Engineer: A cysteine sits among the loops of this site on the probable chemoreceptor glutamine deamidase CheD 2 from Geobacter. The target sequence is: MSKIISVGISEHKVASDPVVLVTYGLGSCVGIALYDPEVRIGGLAHTLLPAPVREVQGAERTAKFTCWAVDLMVEELLKCGCAPERLVAKLAGGATMFEPQYRSAHGGIGERNVAAAREALERSGIPLVAEDTGGDYGRSLEFNTATGIIMVRALQQPIKQL

The starting design is a 72-residue minibinder: MSEEEKEEINLTAFNDIVQIIAYLEDEIGFTEEDLEEIFDKVKEDNPKTPKEFLEKLLKHGEDLYREKYDNR

Predicted structure:
């Protein structure tokens, strides 16, 4: 019987078969999944912002920032026995739900989060093998570590499998 | 609209509120006093749903930003 573990805002969790990692309410936030299919261990993060723009003093790093989330998950996955060359990534979220227009010359928060995720994955050498990003609707994810499959649910959208 | 649809919209709006507050604090650099000023104005607008709260938060956040950074 599968165990379900929820990943909240600014969090990441690492788990293995038969755990299902879930996260809800991805608007312009992104959900990042990393998976090693050989050992069936994966991680899921629910981030808020692309990267810190101010100096962060003494604070513990969390998945609040997309660039930190990837690094944190990789570190933990390697400690759990994953191989870096086997990791694959899947990405979802980054919608434009609301338009905060506070001098945004670089696009909205959702677009910036997706870009930050791509950059972090490229920097880590992890291929992005599936994604469901952008749009104007919220998403929820169910990431099954037994299979590596992500079920994406969204209001008035067909269920997607990544 | 069904109850499930309303619940999903409200949950997403709640998460967006958390994200915008983080954006105002960490990227824009608003202080606790700035955020309190914004929240007081949002409360005066008496929003009835998380989505309405988010809309007012964005409006008042933008107004304060322009006051502080576009002011001559």
């Amino acid at each position: 019987m599968s165990k379900i573990i929820s990943v909240g805002i600014s969090e990441h969790k690492v788990a293995s078969d038969p755990v299902v990692l879930v996260t809800y309410g991805l608007g312009s936030c992104v959900g990042i999944a990393l998976y090693d299919p050989e050992v069936r261990i994966g991680g899921l993060a629910h981030t808020l912002l692309p990267a810190p723009v101010r100096e962060v003093q003494g604070a513990e790093r969390t998945a609040k920032f997309t660039c930190w989330a990837v690094d944190l998950m990789v570190e933990e996955l390697l400690k759990c026995g994953c191989a870096p060359e086997r990791l694959v990534a899947k990405l979802a979220g980054g919608a434009t739900m609301f338009e905060p227009q506070y001098r945004s010359a670089h696009g909205g928060i959702g677009e910036r989060n997706v870009a930050a995720a791509r950059e972090a994955l490229e920097r880590s050498g992890i291929p992005l093998v599936a994604e469901d990003t952008g749009g104007d609707y919220g998403r929820s994810l169910e990431f099954n570590t037994a299979t590596g499959i992500i079920m994406v649910r969204a209001l008035q959208q067909p269920i997607k499998q990544l | 609209m069904s109850e499930e649809e309303k619940e999903e919209i409200n949950l997403t709006a709640f998460n967006d509120i958390v994200q915008i507050i983080a954006y105002l604090e960490d990227e824009i650099g608003f202080t606790e006093e700035d955020l309190e000023e914004i929240f007081d104005k949002v409360k005066e607008d008496n929003p009835k749903t998380p989505k309405e709260f988010l809309e007012k938060l964005l409006k008042h956040g933008e107004d304060l930003y322009r006051e502080k950074y576009d002011n001559r």

How do they meet?

Analyst: The binder's first helix runs past that cysteine, the target's Cys29, while its third helix lies against the target loop carrying Phe98 and Tyr102. All structures here are computed, as is every verdict on whether binding rises, falls or holds, and none is measured. Each mutant is compared with the parent sequence, the best design so far.

Engineer: Take the binder's glutamate 55 to arginine with leucine 58 to lysine. Glu55 grazes the target's Phe98, and Leu58 rests against Phe98 and Pro100. What happens?

Analyst: The mutant ranks far lower and is dropped. No reliable pose emerges, so its contacts are unknown. A charged lysine may suit that nonpolar patch poorly, but the charge reversal at 55 could also be responsible.

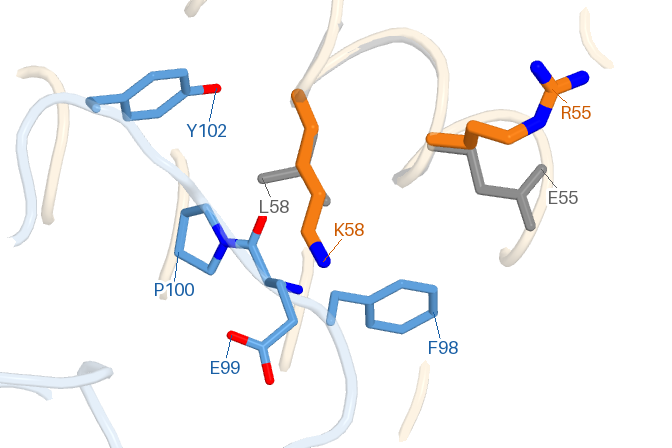
Leucine 58 to lysine and glutamate 55 to arginine, overlaid on the parent's pose near target Phe98 and Pro100, with old side chains gray, new ones orange and target residues blue. In every panel, a dashed line is a polar contact in that particular model; the text counts only contacts that most of the models share.

Engineer: What about glutamine 19 to threonine? Gln19 touches the target's Ser28, Cys29 and Leu48, and hydrogen-bonds to the Leu48 backbone.

Analyst: This ranks higher and becomes the parent sequence. Thr19 lies against the target's Ile109, and the binder's Asp16 gains hydrogen bonds to the side chain and backbone of Ser28. The shorter residue may leave room for Asp16 to engage that loop.

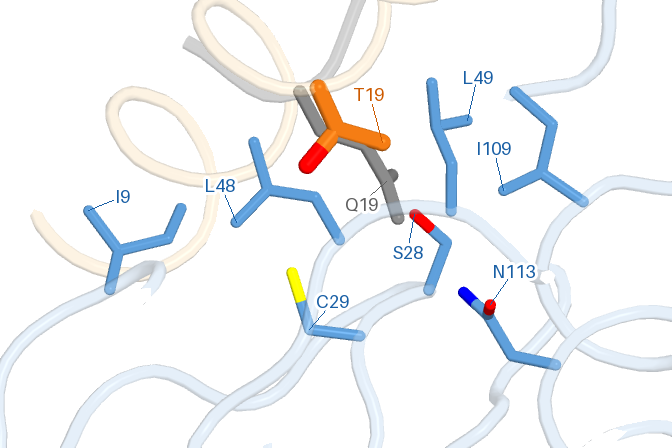
Glutamine 19 to threonine, with target Ser28, Cys29, Leu48 and Ile109.

Engineer: Consider glutamate 8 to phenylalanine with asparagine 15 to serine. Glu8 only brushes the target's Ser140, Arg153 and Leu155. Asn15 touches Ile9 and hydrogen-bonds to the backbone of Tyr24 and Gly25.

Analyst: The pair ranks higher, and both mutations carry forward. Phe8 spreads over the target's Gly138, Arg139, Arg153, Ala154 and Leu155, while Ser15 keeps the bond to Gly25. The binder's Val18 and Ala22 also pick up the target's Leu48 and Leu49. Better nonpolar coverage or a closer-seated helix could explain it, but neither mutation can be credited alone.

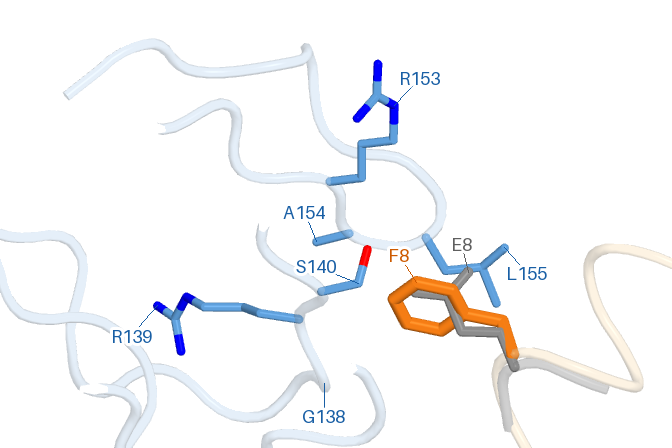
Glutamate 8 to phenylalanine, with target Gly138, Arg139, Arg153 and Leu155.

Engineer: And glutamate 27 to valine? Glu27 touches the target's Val53, forms a salt bridge with Arg112 and hydrogen-bonds through its backbone to Arg54.

Analyst: That ranks far lower, so Glu27 stays. Valine still meets Val53, but the salt bridge disappears, along with backbone bonds from binder positions 26 and 27 to Arg54. Leaving Arg112 without its acidic partner is a likely cost.

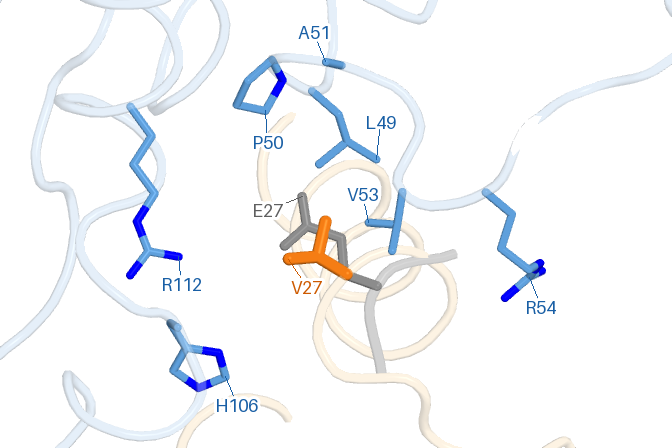
Glutamate 27 to valine, with target Val53, Arg54 and Arg112.

Engineer: How about isoleucine 20 to glutamate? Ile20 leans on the target's Phe98.

Analyst: The mutant ranks higher and takes over as parent sequence. Glu20 forms a salt bridge with the target's Arg103, which the binder's Tyr23 now touches too. Pairing with that arginine appears to outweigh the lost Phe98 contact, even though the binder's Asp16 also leaves Met97 and Phe98.

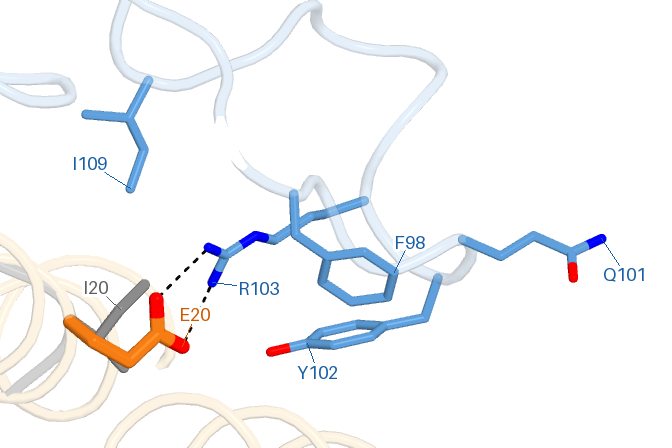
Isoleucine 20 to glutamate, with target Phe98 and Arg103.

Engineer: What does aspartate 16 to glutamate do? Asp16 hydrogen-bonds to the side chain and backbone of the target's Ser28.

Analyst: It ranks about level, and the parent sequence stands. Glu16 preserves those bonds and reaches the target's Gly27 and Met97, while the binder's Thr12 loses Gly138. Either acid seems able to serve Ser28.

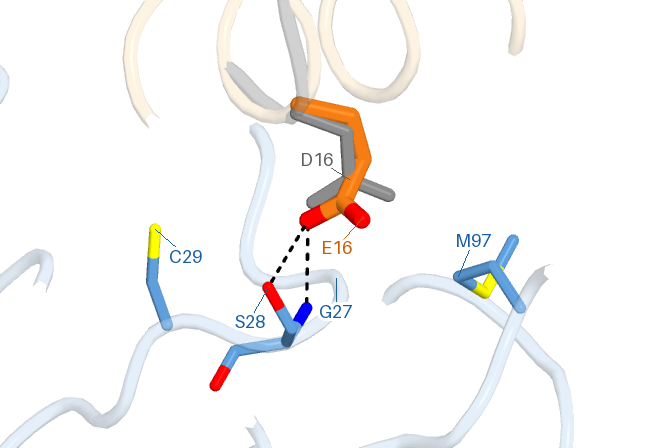
Aspartate 16 to glutamate, with target Gly27, Ser28 and Met97.

Engineer: Take glutamate 20 to aspartate with leucine 58 to glutamine. Glu20 pairs with the target's Arg103, and Leu58 covers Phe98 and Pro100.

Analyst: Together they rank lower, and neither is kept. Asp20 still bridges to Arg103 and Gln58 has the same neighbors as leucine, so the contacts alone don't explain it. The shorter acid may pair less comfortably, or the polar amide may suit the nonpolar patch less well.

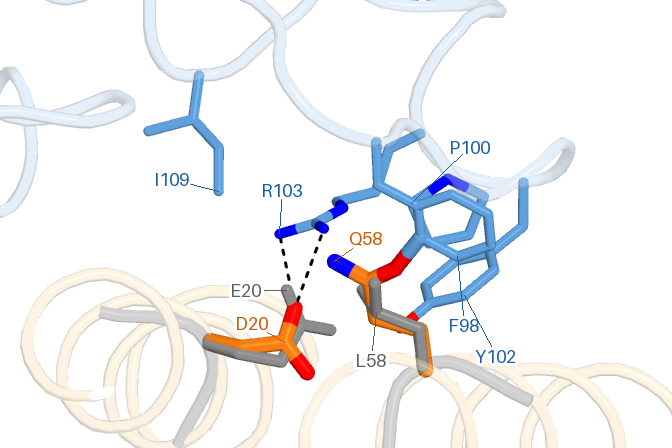
Leucine 58 to glutamine and glutamate 20 to aspartate, with target Phe98, Pro100 and Arg103.

Engineer: And aspartate 63 to glutamate? Asp63, in the binder's third helix, has no lasting contact with the target.

Analyst: The ranking is essentially unchanged, so Asp63 remains. Glutamate finds no stable partner either, as might be expected when one acid replaces another away from the interface.

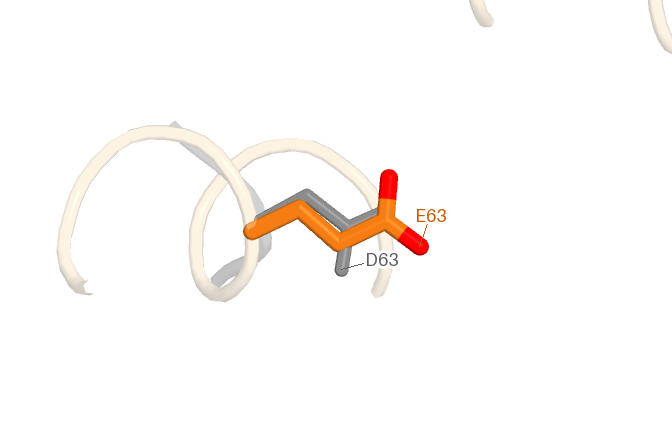
Aspartate 63 to glutamate, with no target residue near enough to draw.

Engineer: What about leucine 11 to asparagine? Leu11 sits against the target's Tyr24.

Analyst: This ranks alongside the parent sequence without replacing it. Asn11 only skims the target's Tyr24 and Gly25, which suggests that the leucine's contact contributes little.

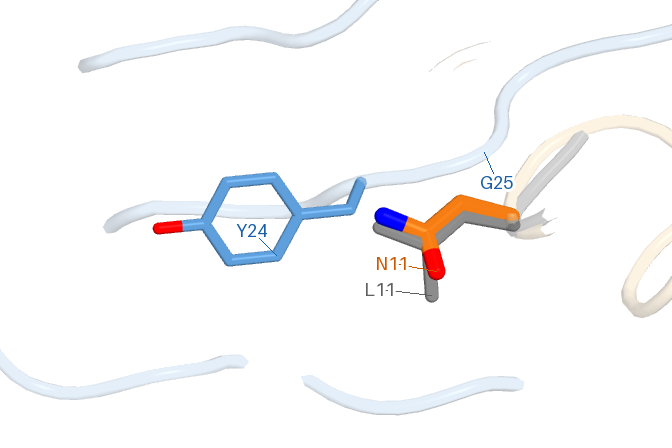
Leucine 11 to asparagine, with target Tyr24 and Gly25.

Engineer: How does glutamate 27 to phenylalanine fare? Glu27 touches the target's Val53 and pairs with Arg112.

Analyst: It ranks far lower and is discarded. The ring contacts both residues but cannot form a salt bridge. As with valine, nonpolar contact apparently fails to replace the charge pairing.

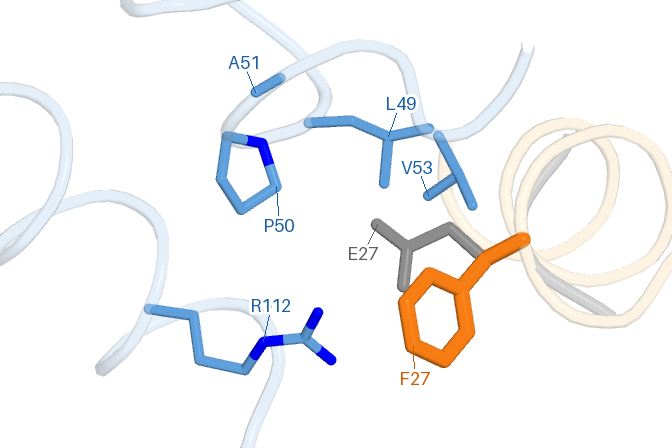
Glutamate 27 to phenylalanine, with target Val53 and Arg112.

Engineer: And leucine 58 to tyrosine? Leu58 lies on the target's Phe98 and Pro100.

Analyst: The two rank about equally, and leucine is retained. Tyr58 keeps both neighbors and adds the target's Glu99, while the binder's Thr12 reaches Met97. A large nonpolar surface, aliphatic or aromatic, seems sufficient here. That fits the lower rankings with lysine and glutamine, though each came with another mutation.

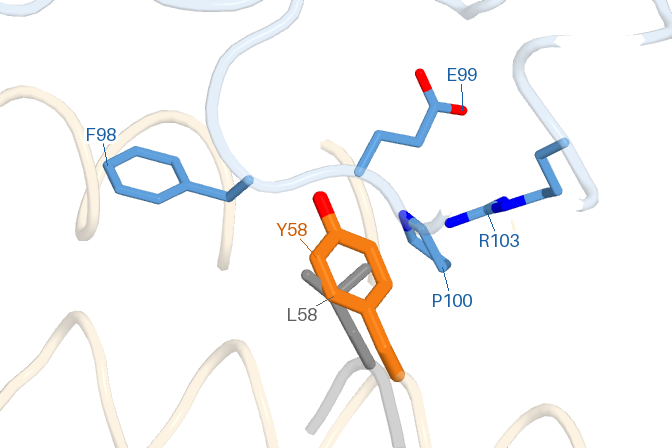
Leucine 58 to tyrosine, with target Phe98, Glu99 and Pro100.

Engineer: Consider glutamate 27 to aspartate with tyrosine 65 to asparagine. Glu27 meets the target's Val53 and Arg112, and Tyr65 rests against Tyr102.

Analyst: This mutant ranks far lower and is set aside. Asp27 keeps Val53 and the salt bridge, whereas Asn65 loses steady contact with the target. Contacts also shift around the binder's Thr12 and Ser15. Losing Tyr102 may matter, and so may drawing a shorter acid toward Arg112, but the effects can't be separated.

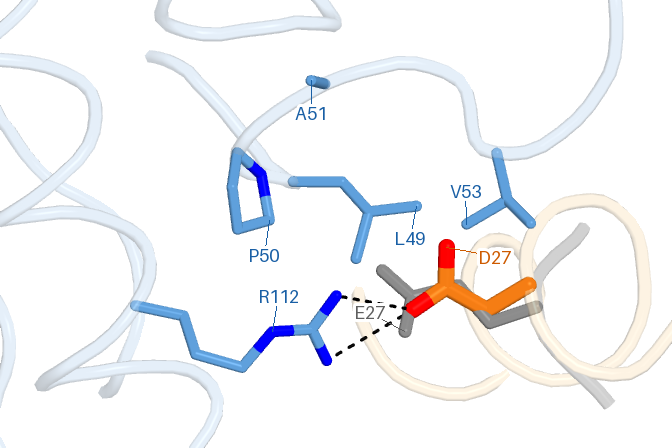
Glutamate 27 to aspartate, with target Val53 and Arg112.

Engineer: What about phenylalanine 8 to methionine? Phe8 spans the target's Gly138, Arg139, Arg153, Ala154 and Leu155.

Analyst: It ranks much the same, and Phe8 stays. Methionine holds the stretch from Arg153 to Leu155 but gives up Gly138 and Arg139. Nonpolar bulk against that stretch appears to be enough, with no ring required.

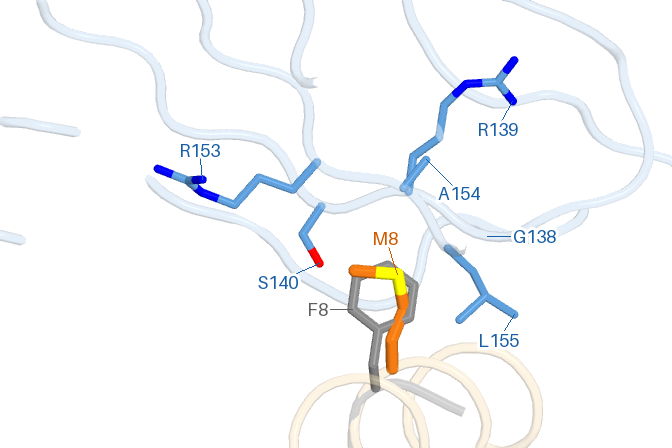
Phenylalanine 8 to methionine, with target Arg153, Ala154 and Leu155.

Engineer: Take leucine 11 to phenylalanine with tyrosine 23 to threonine. Leu11 touches the target's Tyr24, and Tyr23 lies against Leu49, Arg103 and Ile109.

Analyst: The combination ranks far lower, leaving the parent sequence in place. Phe11 touches the target's Tyr24 and Gly25, while Thr23 retains only Arg103, and the binder's Thr19 loses Leu48. I suspect the uncovered Leu49 and Ile109, since position 11 tolerates asparagine, but the bulky phenylalanine may do harm of its own.

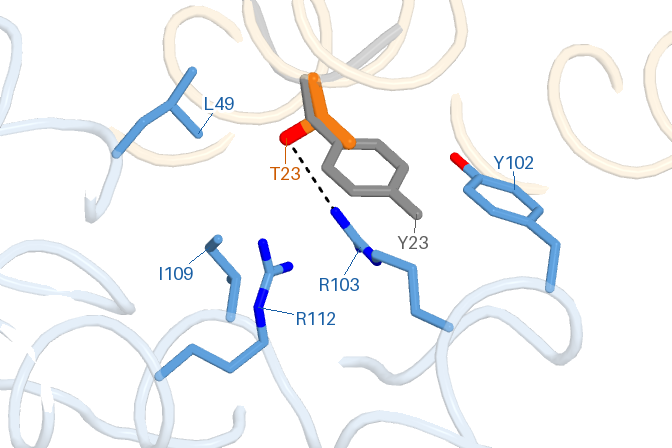
Tyrosine 23 to threonine, with target Leu49, Arg103 and Ile109.

Engineer: And tyrosine 65 to leucine? The binder's Tyr65 contacts the target's Tyr102.

Analyst: Leucine ranks lower and isn't adopted. It still touches Tyr102, but perhaps less favorably than a broad aromatic ring. Asparagine could therefore account for part of the earlier drop at this position.

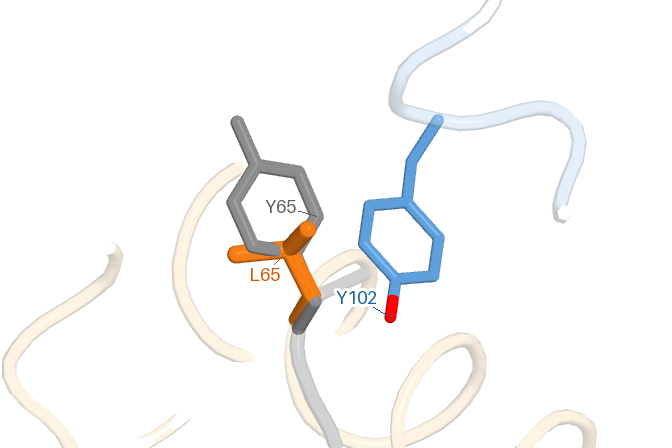
Tyrosine 65 to leucine, with target Tyr102.

Engineer: What does isoleucine 28 to tryptophan do? The binder's Ile28 just grazes the target's Tyr102.

Analyst: The mutant ranks lower, so isoleucine stays. Trp28 makes fuller contact with Tyr102, while the binder's Ser15 loses the target's Ile9. The large ring may nudge the helix out of place, though the contacts don't settle that.

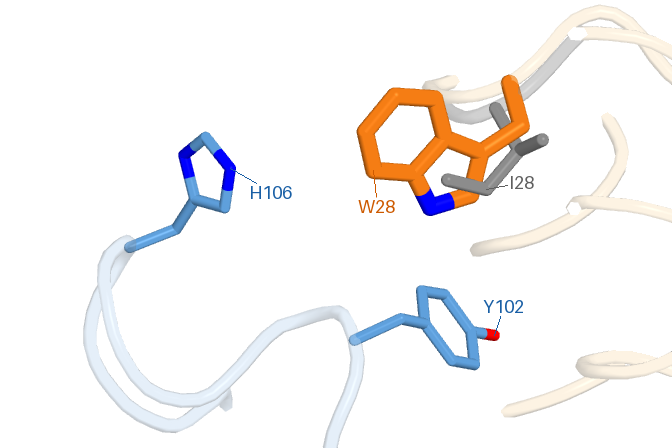
Isoleucine 28 to tryptophan, with target Tyr102 and His106.

Engineer: Which design comes out best overall?

Analyst: The one combining glutamate 8 to phenylalanine, asparagine 15 to serine, glutamine 19 to threonine and isoleucine 20 to glutamate. It ranks far higher than the start, with a confidently predicted interface. Its sequence is: MSEEEKEFINLTAFSDIVTEIAYLEDEIGFTEEDLEEIFDKVKEDNPKTPKEFLEKLLKHGEDLYREKYDNR

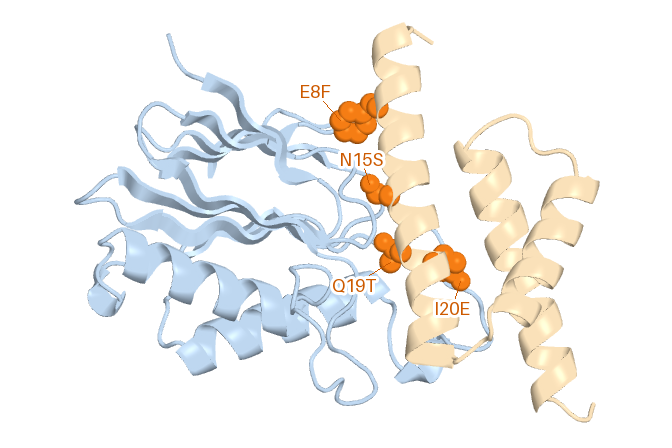
The final complex, with the target pale blue, the binder pale orange and side chains that differ from the start as orange spheres.

Engineer: So what does this target want from a binder?

Analyst: The predictions favor a first helix that mixes acids with nonpolar surfaces. Glu27 pairs with the target's Arg112, Glu20 with Arg103, and either acid at binder position 16 bonds to Ser28. Binder position 19 does better with compact threonine than with glutamine, and Tyr23 covers the target's Leu49 and Ile109. Phenylalanine or methionine at 8 suits the surface around the target's Leu155, with Ser15 bonding to Gly25, though the benefits of positions 8 and 15 aren't separated.

On the third helix, they favor leucine or tyrosine at 58 against the target's Phe98 and Pro100, and tyrosine at 65 against Tyr102. Binder positions 11 and 63 show some latitude.

They argue most clearly against valine or phenylalanine at binder position 27, and also against leucine at 65 and tryptophan at 28. Shortening the acids at 20 and 27, shrinking Tyr23, or putting lysine or glutamine at 58 looks risky too, although that evidence comes only from paired mutations.